# Side-chain changes in a nanobody against a DUF1801 domain-containing protein

Target, a DUF1801 domain-containing protein: MTDPRVEEYLAGLADLDARVLPRVQEVRSIVAELAPEAVESFSYGLVGWKLRRKPLLYVGGFARHVGLYATPSGHEAFAAELSQYKQGKGSVQLPLDRDLPTDLVRRIVAFRVEQVAGG

Starting nanobody, numbered sequentially along the chain: EVQLLESGGGLVQPGGSLRLSCAASGRTSIIAYMGWFRQAPGKGREFVATIALLDGSTYYGDSVKGRFTISRDNSKNTAYLQMNSLRAEDTAVYYCAAGRSPDSRSIRDGRDAYWGQGTQVTVSS

Predicted starting complex, target first:
């Protein structure tokens, strides 16, 4: 069951660089694979997921990057690999002019799933 | 789509304090940040402060840094601006803004933002 606000948001990504929508959809596909029980919703202008009622992560598309928000502790676990990217408080900017780091994204999602499920 | 209701403006003496509130309603899930701009008579709209709703990151205009503090309460869809050490040059109409894109340039320029009707702050002896 898909939140209609997510569908509306995705449709609006067509107004951005053509690379944005496919990358956001790739992140959504990774979450669906690794956390099939997570509930997808729309908050803070982003696509987000909760697993066992706890925040799992958020993703959004922007003019020149895809933003991934996996909490401070999630990003800390991958600090060395994320150091090449611009980061904020619990967030990372994945620029469009480089390939989406799919393997890194998958490992971050898997780590967050273990954190939420184990804690 | 999104409505913003400001409150807390008024008349205050130099050195005094005020706290502005801005409550968002409607399609609030689409807003990524809330903030404040101000416009003094005969001047353009000036960026005051903004807060990213997800992670609480804040940004301030140079003229208010150290004196003003922005905060939010996501459970109430509300942002607050605590204004301390007020000066005559802080006199302005203060507008709440809320936007869908947290791009730093859009935040500081107020592009694609929803706007409140404004609340008057007057600092006068």
């Amino acid at each position: 069951m898909t939140d209609p606000r997510v569908e509306e948001y995705l449709a609006g990504l067509a107004d951005l660089d053509a690379r944005v929508l496919p990358r956001v959809q790739e992140v959504r596909s990774i979450v669906a694979e690794l956390a099939p029980e997570a509930v997808e919703s729309f908050s803070y202008g982003l696509v987000g997921w909760k697993l066992r009622r706890k925040p799992l992560l958020y993703v959004g598309g922007f003019a020149r990057h895809v933003g991934l928000y996996a909490t401070p502790s999630g990003h800390e676990a991958f600090a060395a690999e994320l150091s090449q990217y611009k980061q904020g408080k619990g967030s990372v900017q994945l620029p469009l002019d480089r390939d989406l780091p799919t393997d890194l994204v998958r490992r971050i999602v898997a780590f967050r799933v273990e954190q939420v499920a184990g804690g | 789509e999104v409505q913003l209701l400001e409150s807390g403006g008024g008349l205050v003496q130099p050195g005094g304090s005020l706290r502005l509130s801005c409550a968002a309603s409607g399609r609030t899930s689409i807003i990524a940040y809330m903030g404040w701009f101000r416009q003094a008579p005969g001047k353009g709209r000036e960026f005051v402060a903004t807060i990213a709703l997800l992670d609480g990151s804040t940004y301030y205009g140079d003229s208010v840094k150290g004196r003003f503090t922005i905060s939010r309460d996501n459970s109430k869809n509300t942002a607050y601006l605590q204004m301390n050490s007020l000066r005559a040059e802080d006199t302005a109409v203060y507008y709440c803004a809320a936007g869908r894109s947290p791009d730093s340039r859009s935040i500081r320029d107020g592009r694609d933002a929803y706007w409140g009707q404004g609340t008057q702050v007057t600092v006068s002896s």

All structures and effects here come from a prediction model, not from measurement, and real binding may differ.

## 1. Arg27Gln, Ile31Asn, Leu54Asp

In the starting binder, our first parent, CDR1 Arg27 forms a salt bridge with target Glu8, and Ile31 grazes target Tyr44 and Gly45. CDR2 Leu54 rests against target Tyr44, Tyr58 and Tyr69.

These changes are expected to reduce affinity greatly, and no reliable binding pose emerges. Removing a charge pair and placing a carboxylate among aromatic rings are both plausible costs.

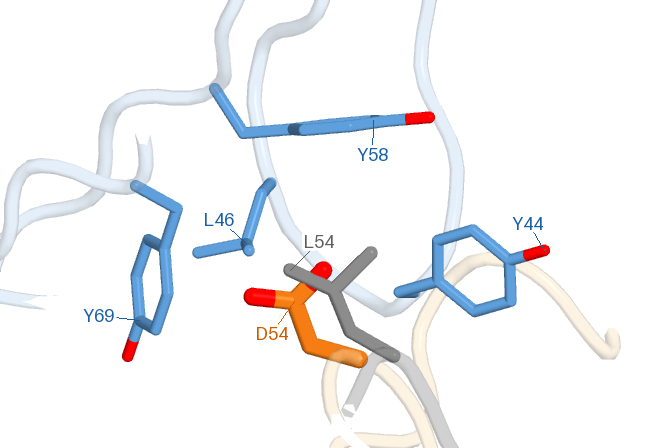
Leu54Asp overlaid on the parent's pose, with the old side chain gray, the new orange, and target Tyr44, Leu46, Tyr58 and Tyr69 blue. Dashes in these pictures mark polar contacts in a single prediction; the text counts only contacts that most of the models share.

## 2. Leu54Pro, Ser101Lys, Pro102Ala

Binder Leu54 meets the target's three tyrosines. In CDR3, Pro102 lies against target Phe62, which Ser101 only brushes.

Predicted affinity falls sharply, and the binder cannot be placed with confidence. Moving prolines into and out of loops may reshape both contact surfaces.

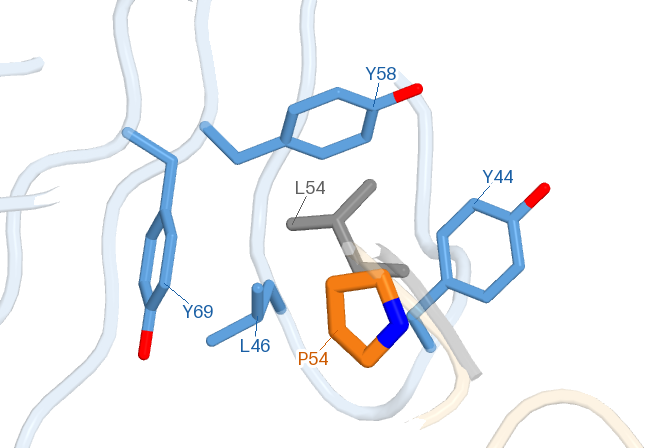
Leu54Pro overlaid on the parent's pose, beside target Tyr44, Leu46, Tyr58 and Tyr69.

## 3. Ala52Val, Asp55Thr

In CDR2, Ala52 has no lasting target contact, while Asp55 leans on target Lys89.

The pair is expected to enhance affinity, and this variant becomes the parent. Thr55 meets target Tyr69 and makes a backbone hydrogen bond to Lys89. Framework Asn74, already hydrogen-bonded to target Tyr44, now also rests against it. Threonine's methyl group may suit the aromatic surface, while Val52, still off the interface, could support the loop.

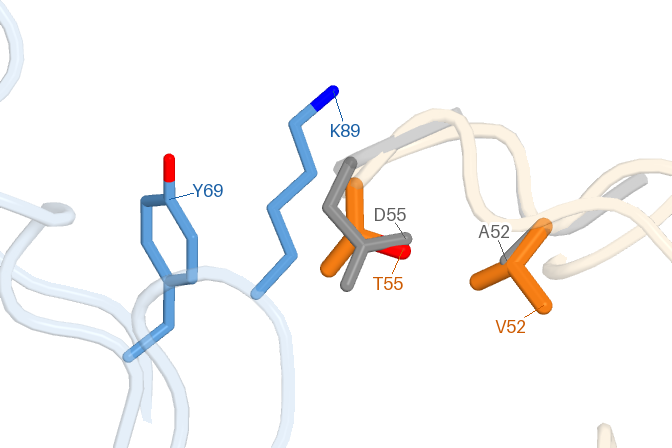
Asp55Thr and Ala52Val with target Tyr69 and Lys89.

## 4. Ile30Ser, Ile31Val, Ser57Thr

Binder Ile30 sits against target Phe42. Ile31 skims target Tyr44 and Gly45, and CDR2 Ser57 skims target Lys89.

Expected affinity is about unchanged, so the parent stays. Ser30 only grazes target Phe42 and Gly45, and Val31 and Thr57 remain peripheral. A new hydrogen bond from binder Ser29 to target Arg5 may offset the lost packing.

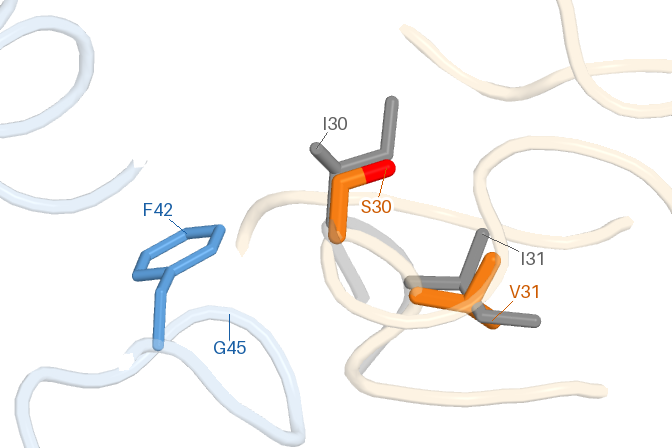
Ile30Ser and Ile31Val with target Phe42 and Gly45.

## 5. Ser29Gly, Ile31Tyr, Leu54Ile

Binder Ser29 contacts target Arg5 and Phe42 and bonds backbone to backbone with Tyr44 and Gly45. Ile31 brushes those last two, and Leu54 occupies the target's tyrosine patch.

This variant is expected to reduce affinity greatly. Gly29 keeps only the backbone bonds, and binder Asn74 loses its hydrogen bond. Tyr31 gains a backbone bond to target Gly45, Ile54 adds target Leu46, and Arg27 reaches target Arg5. Glycine's flexibility or isoleucine's different branching may outweigh these additions.

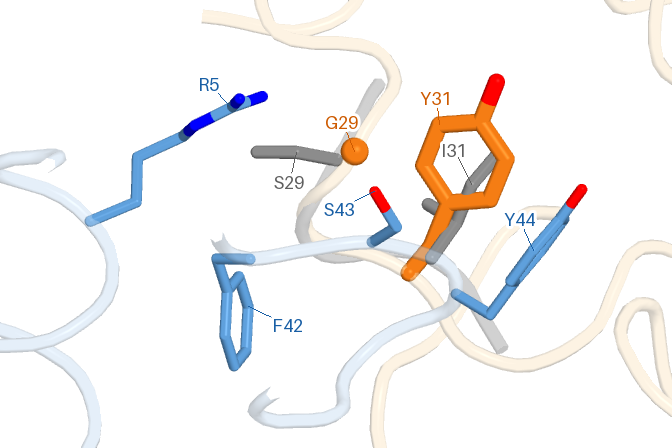
Ser29Gly and Ile31Tyr with target Arg5, Phe42, Ser43 and Tyr44.

## 6. Ile31Phe, Ala32Pro

Both CDR1 residues lightly touch target Tyr44, and Ile31 also reaches target Gly45.

A large loss of affinity is predicted. Both replacements merely graze those two residues, while binder Ser29 loses its packing against target Phe42. A bulky ring beside a rigid proline may distort the loop.

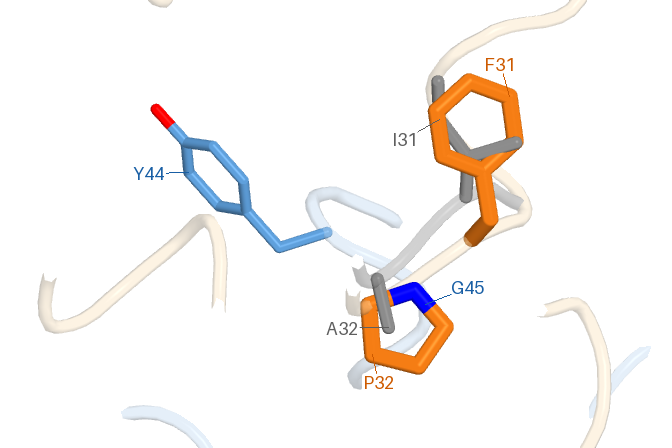
Ile31Phe and Ala32Pro with target Tyr44 and Gly45.

## 7. Ser29Asp, Ile31Val, Ser104Glu

Binder Ser29 touches target Arg5 and Phe42 and bonds to the Tyr44 and Gly45 backbone. Ile31 is peripheral, and CDR3 Ser104 has no stable partner.

Together, the changes are expected to enhance affinity and are carried forward. Asp29 keeps those contacts except for Arg5, Val31 stays peripheral, and Glu104 just reaches target Lys86. Added negative charge may complement the target's nearby basic residues, though no single change can be credited.

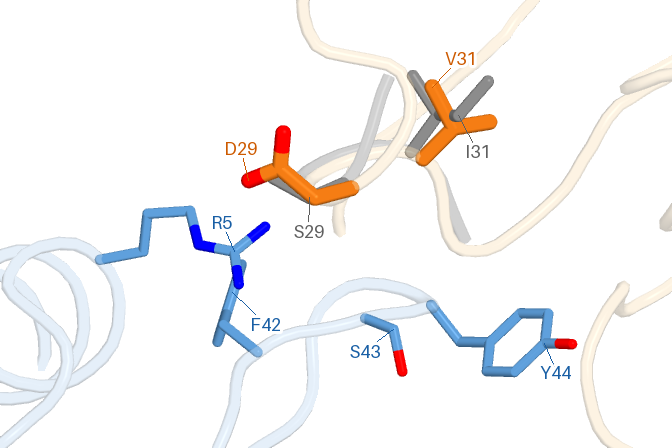
Ser29Asp and Ile31Val with target Arg5, Phe42, Ser43 and Tyr44.

## 8. Ala32Gly, Leu53Tyr, Ser57Arg

Target Tyr44 supports CDR2 Leu53 and brushes binder Ala32. Ser57 grazes target Lys89.

Expected affinity drops steeply. Tyr53 still meets target Tyr44, Gly32 remains marginal, and Arg57 skims target Gly88. Binder Asn74 loses both its hydrogen bond and its packing with target Tyr44, perhaps because the larger ring or a looser CDR1 disturbs the fit.

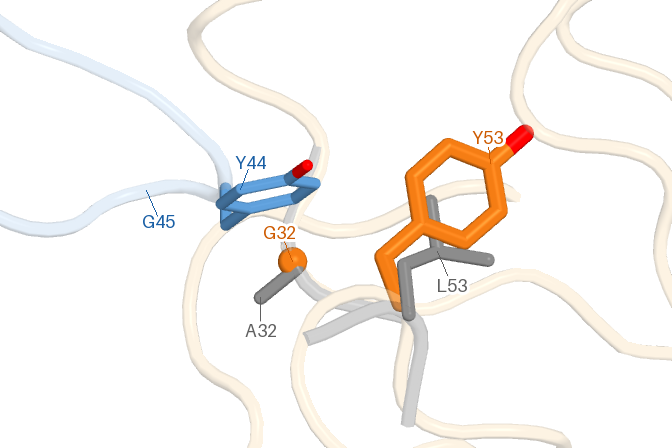
Leu53Tyr and Ala32Gly with target Tyr44 and Gly45.

## 9. Ser57Thr, Ala113Ser

Binder Ser57 lies at the edge of target Lys89, and CDR3 Ala113 makes no consistent contact.

The variant is expected to leave affinity much the same and is not kept. Contacts are unaltered, suggesting that both positions tolerate modest changes.

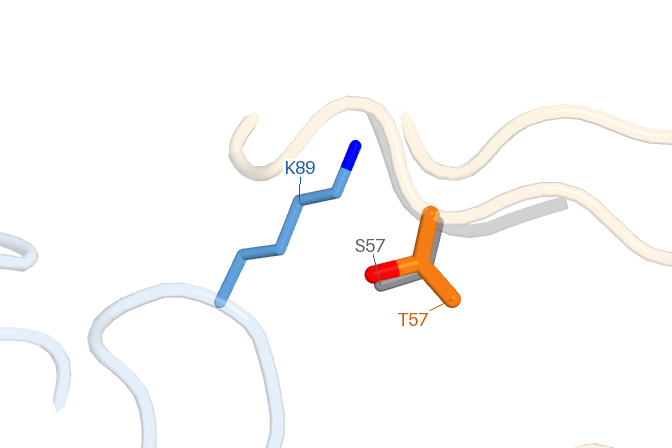
Ser57Thr beside target Lys89.

## 10. Val31Ile, Val52Ala, Gly99Ala

Two changes restore starting residues. Val31 brushes target Tyr44 and Gly45, while Val52 and CDR3 Gly99 lack stable target contacts.

This combination is expected to reduce affinity. The contacts stay alike and do not explain the loss.

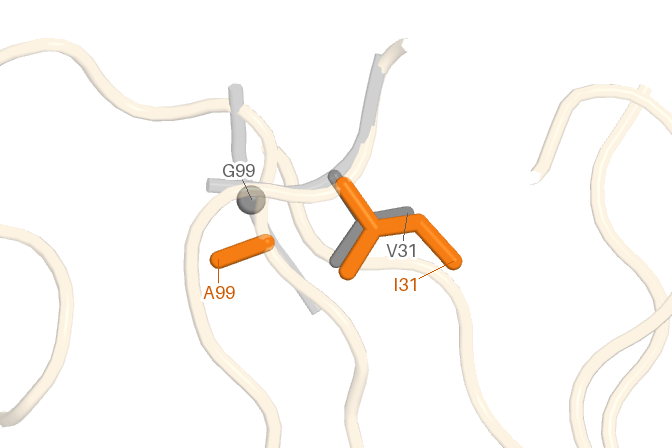
Val31Ile and Gly99Ala, with no target residue close enough to draw.

## 11. Leu53Pro, Leu54Asn, Ser57Asp

Both binder leucines cover target Tyr44, with Leu54 extending to target Tyr58 and Tyr69. Ser57 grazes target Lys89.

Modelled affinity is far lower, with no dependable pose. Removing both leucines probably strips CDR2 of the nonpolar surface that matches these rings.

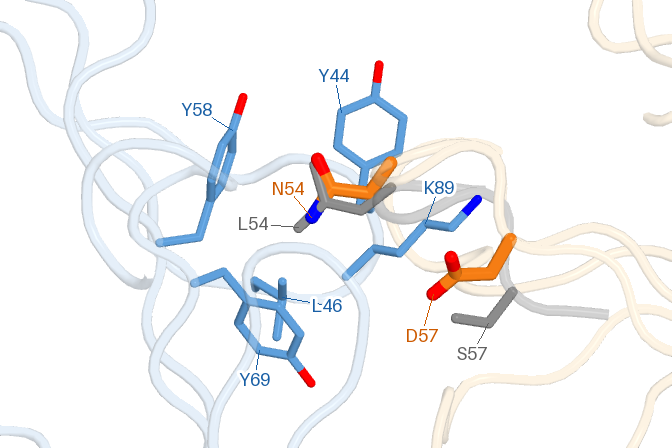
Leu54Asn and Ser57Asp with target Tyr44, Leu46, Tyr58, Tyr69 and Lys89.

## 12. Ile30Ser, Ile107Val, Arg111Ala

Binder Ile30 rests on target Phe42, whereas CDR3 Ile107 and Arg111 have no regular target partners.

The variant is expected to enhance affinity and becomes the parent. Ser30 only skims target Phe42 and Gly45, and Val107 and Ala111 stay off the interface. Binder Thr55 regains its backbone bond to target Lys89, which had lapsed in the parent. Ile30Ser also appeared in the neutral variant 4, so the gain may depend on CDR3 shape or reduced positive charge.

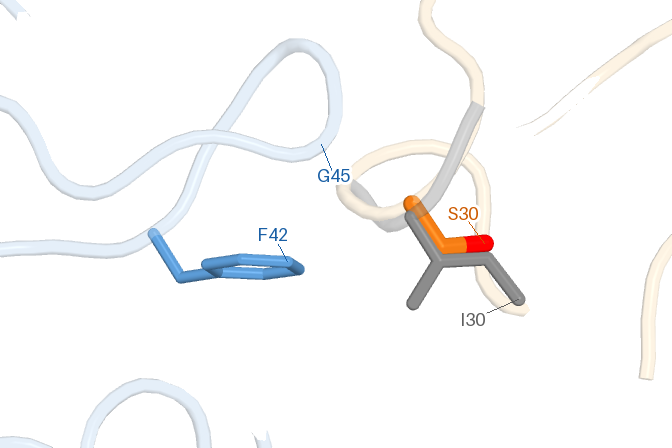
Ile30Ser with target Phe42 and Gly45.

## 13. Gly99Ala, Arg108Lys, Asp109Thr

None of these CDR3 residues consistently touches the target.

Changing them is expected to reduce affinity greatly. The replacements make no stable contacts either, but binder Glu104 loses the salt bridge it forms with target Lys86 in the parent. An altered loop shape could explain this.

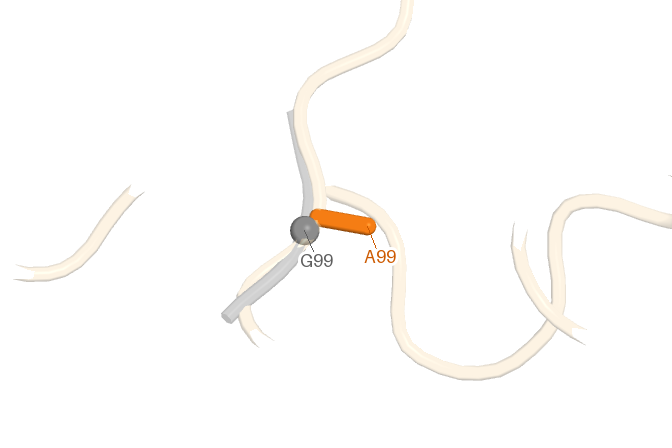
Gly99Ala, with no target residue near enough to show.

## 14. Gly99Ala, Arg105Glu, Asp109Thr

Like Gly99 and Asp109, CDR3 Arg105 has no lasting target contact.

Predicted affinity declines, with no change in contacts to account for it. Removing a positive charge evidently does not guarantee a gain.

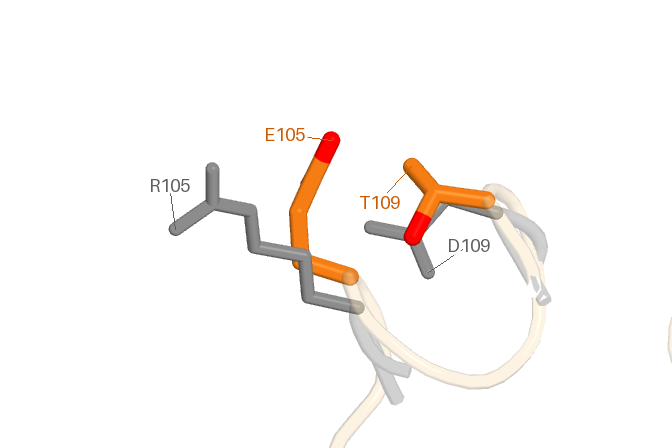
Arg105Glu and Asp109Thr, with no target residue within drawing range.

## 15. Ser57Thr, Gly99Ala

Binder Ser57 brushes target Lys89, and Gly99 has no steady partner.

A large reduction in affinity is expected. Contacts at both positions are unchanged, yet the bridge from binder Glu104 to target Lys86 disappears again. Since variants 4 and 9 tolerate Ser57Thr, Gly99Ala is the likelier cause. Glycine may permit a backbone turn or tight fit that alanine hinders.

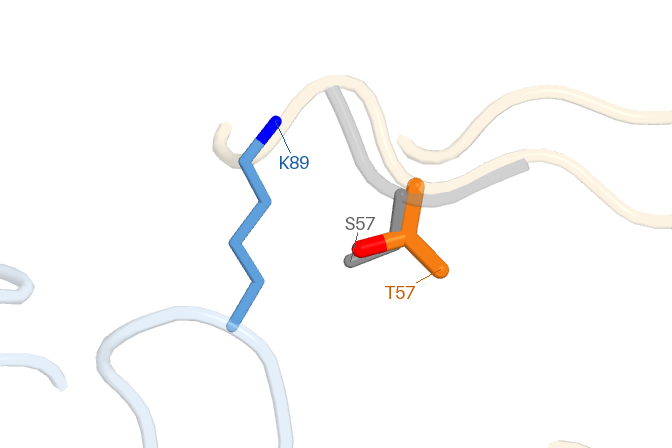
Ser57Thr next to target Lys89.

## 16. Arg27Phe, Leu54Met, Arg100Lys

Binder Arg27 pairs with target Glu8, Leu54 fills the tyrosine patch, and CDR3 Arg100 grazes target Gly45.

These changes are expected to reduce affinity sharply. Phe27 trades the salt bridge for contact with target Arg5 and Phe42, Met54 adds target Leu46, and Lys100 has no stable contact. Binder Ser101 settles against target Phe62, but Thr55 loses its packing with target Tyr69 and its bond to Lys89. The new packing probably cannot repay these losses.

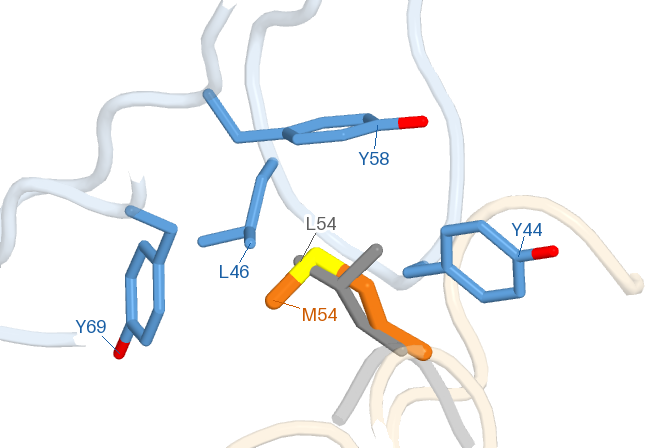
Leu54Met with target Tyr44, Leu46, Tyr58 and Tyr69.

## What the target wants from a binder

Variant 12 is best overall, with far higher predicted affinity than the start and a confidently modelled interface. It carries Ser29Asp, Ile30Ser, Ile31Val, Ala52Val, Asp55Thr, Ser104Glu, Ile107Val and Arg111Ala.

Final sequence: EVQLLESGGGLVQPGGSLRLSCAASGRTDSVAYMGWFRQAPGKGREFVATIVLLTGSTYYGDSVKGRFTISRDNSKNTAYLQMNSLRAEDTAVYYCAAGRSPDERSVRDGADAYWGQGTQVTVSS

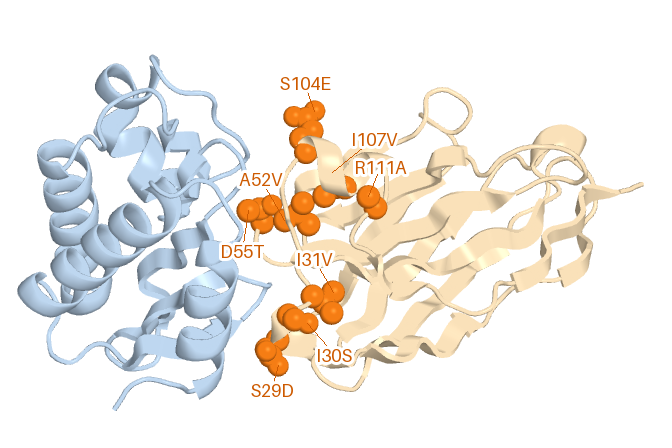
The final complex, with target pale blue, binder pale orange and changed side chains as orange spheres.

The predictions favor a binder that surrounds target Tyr44 with leucines at 53 and 54, a hydrogen bond from Asn74, and backbone bonds from position 29, where aspartate fits. Thr55 extends this surface to target Tyr69 and Lys89, and Pro102 covers target Phe62. Charge pairs complete it: Arg27 with target Glu8, and Glu104 with target Lys86.

They disfavor replacing binder Leu54, even with another hydrophobic residue, putting aromatics at 31, or giving Gly99 a methyl group, although each was tested only alongside other changes. Preserving loop shape appears to matter more than adding contacts.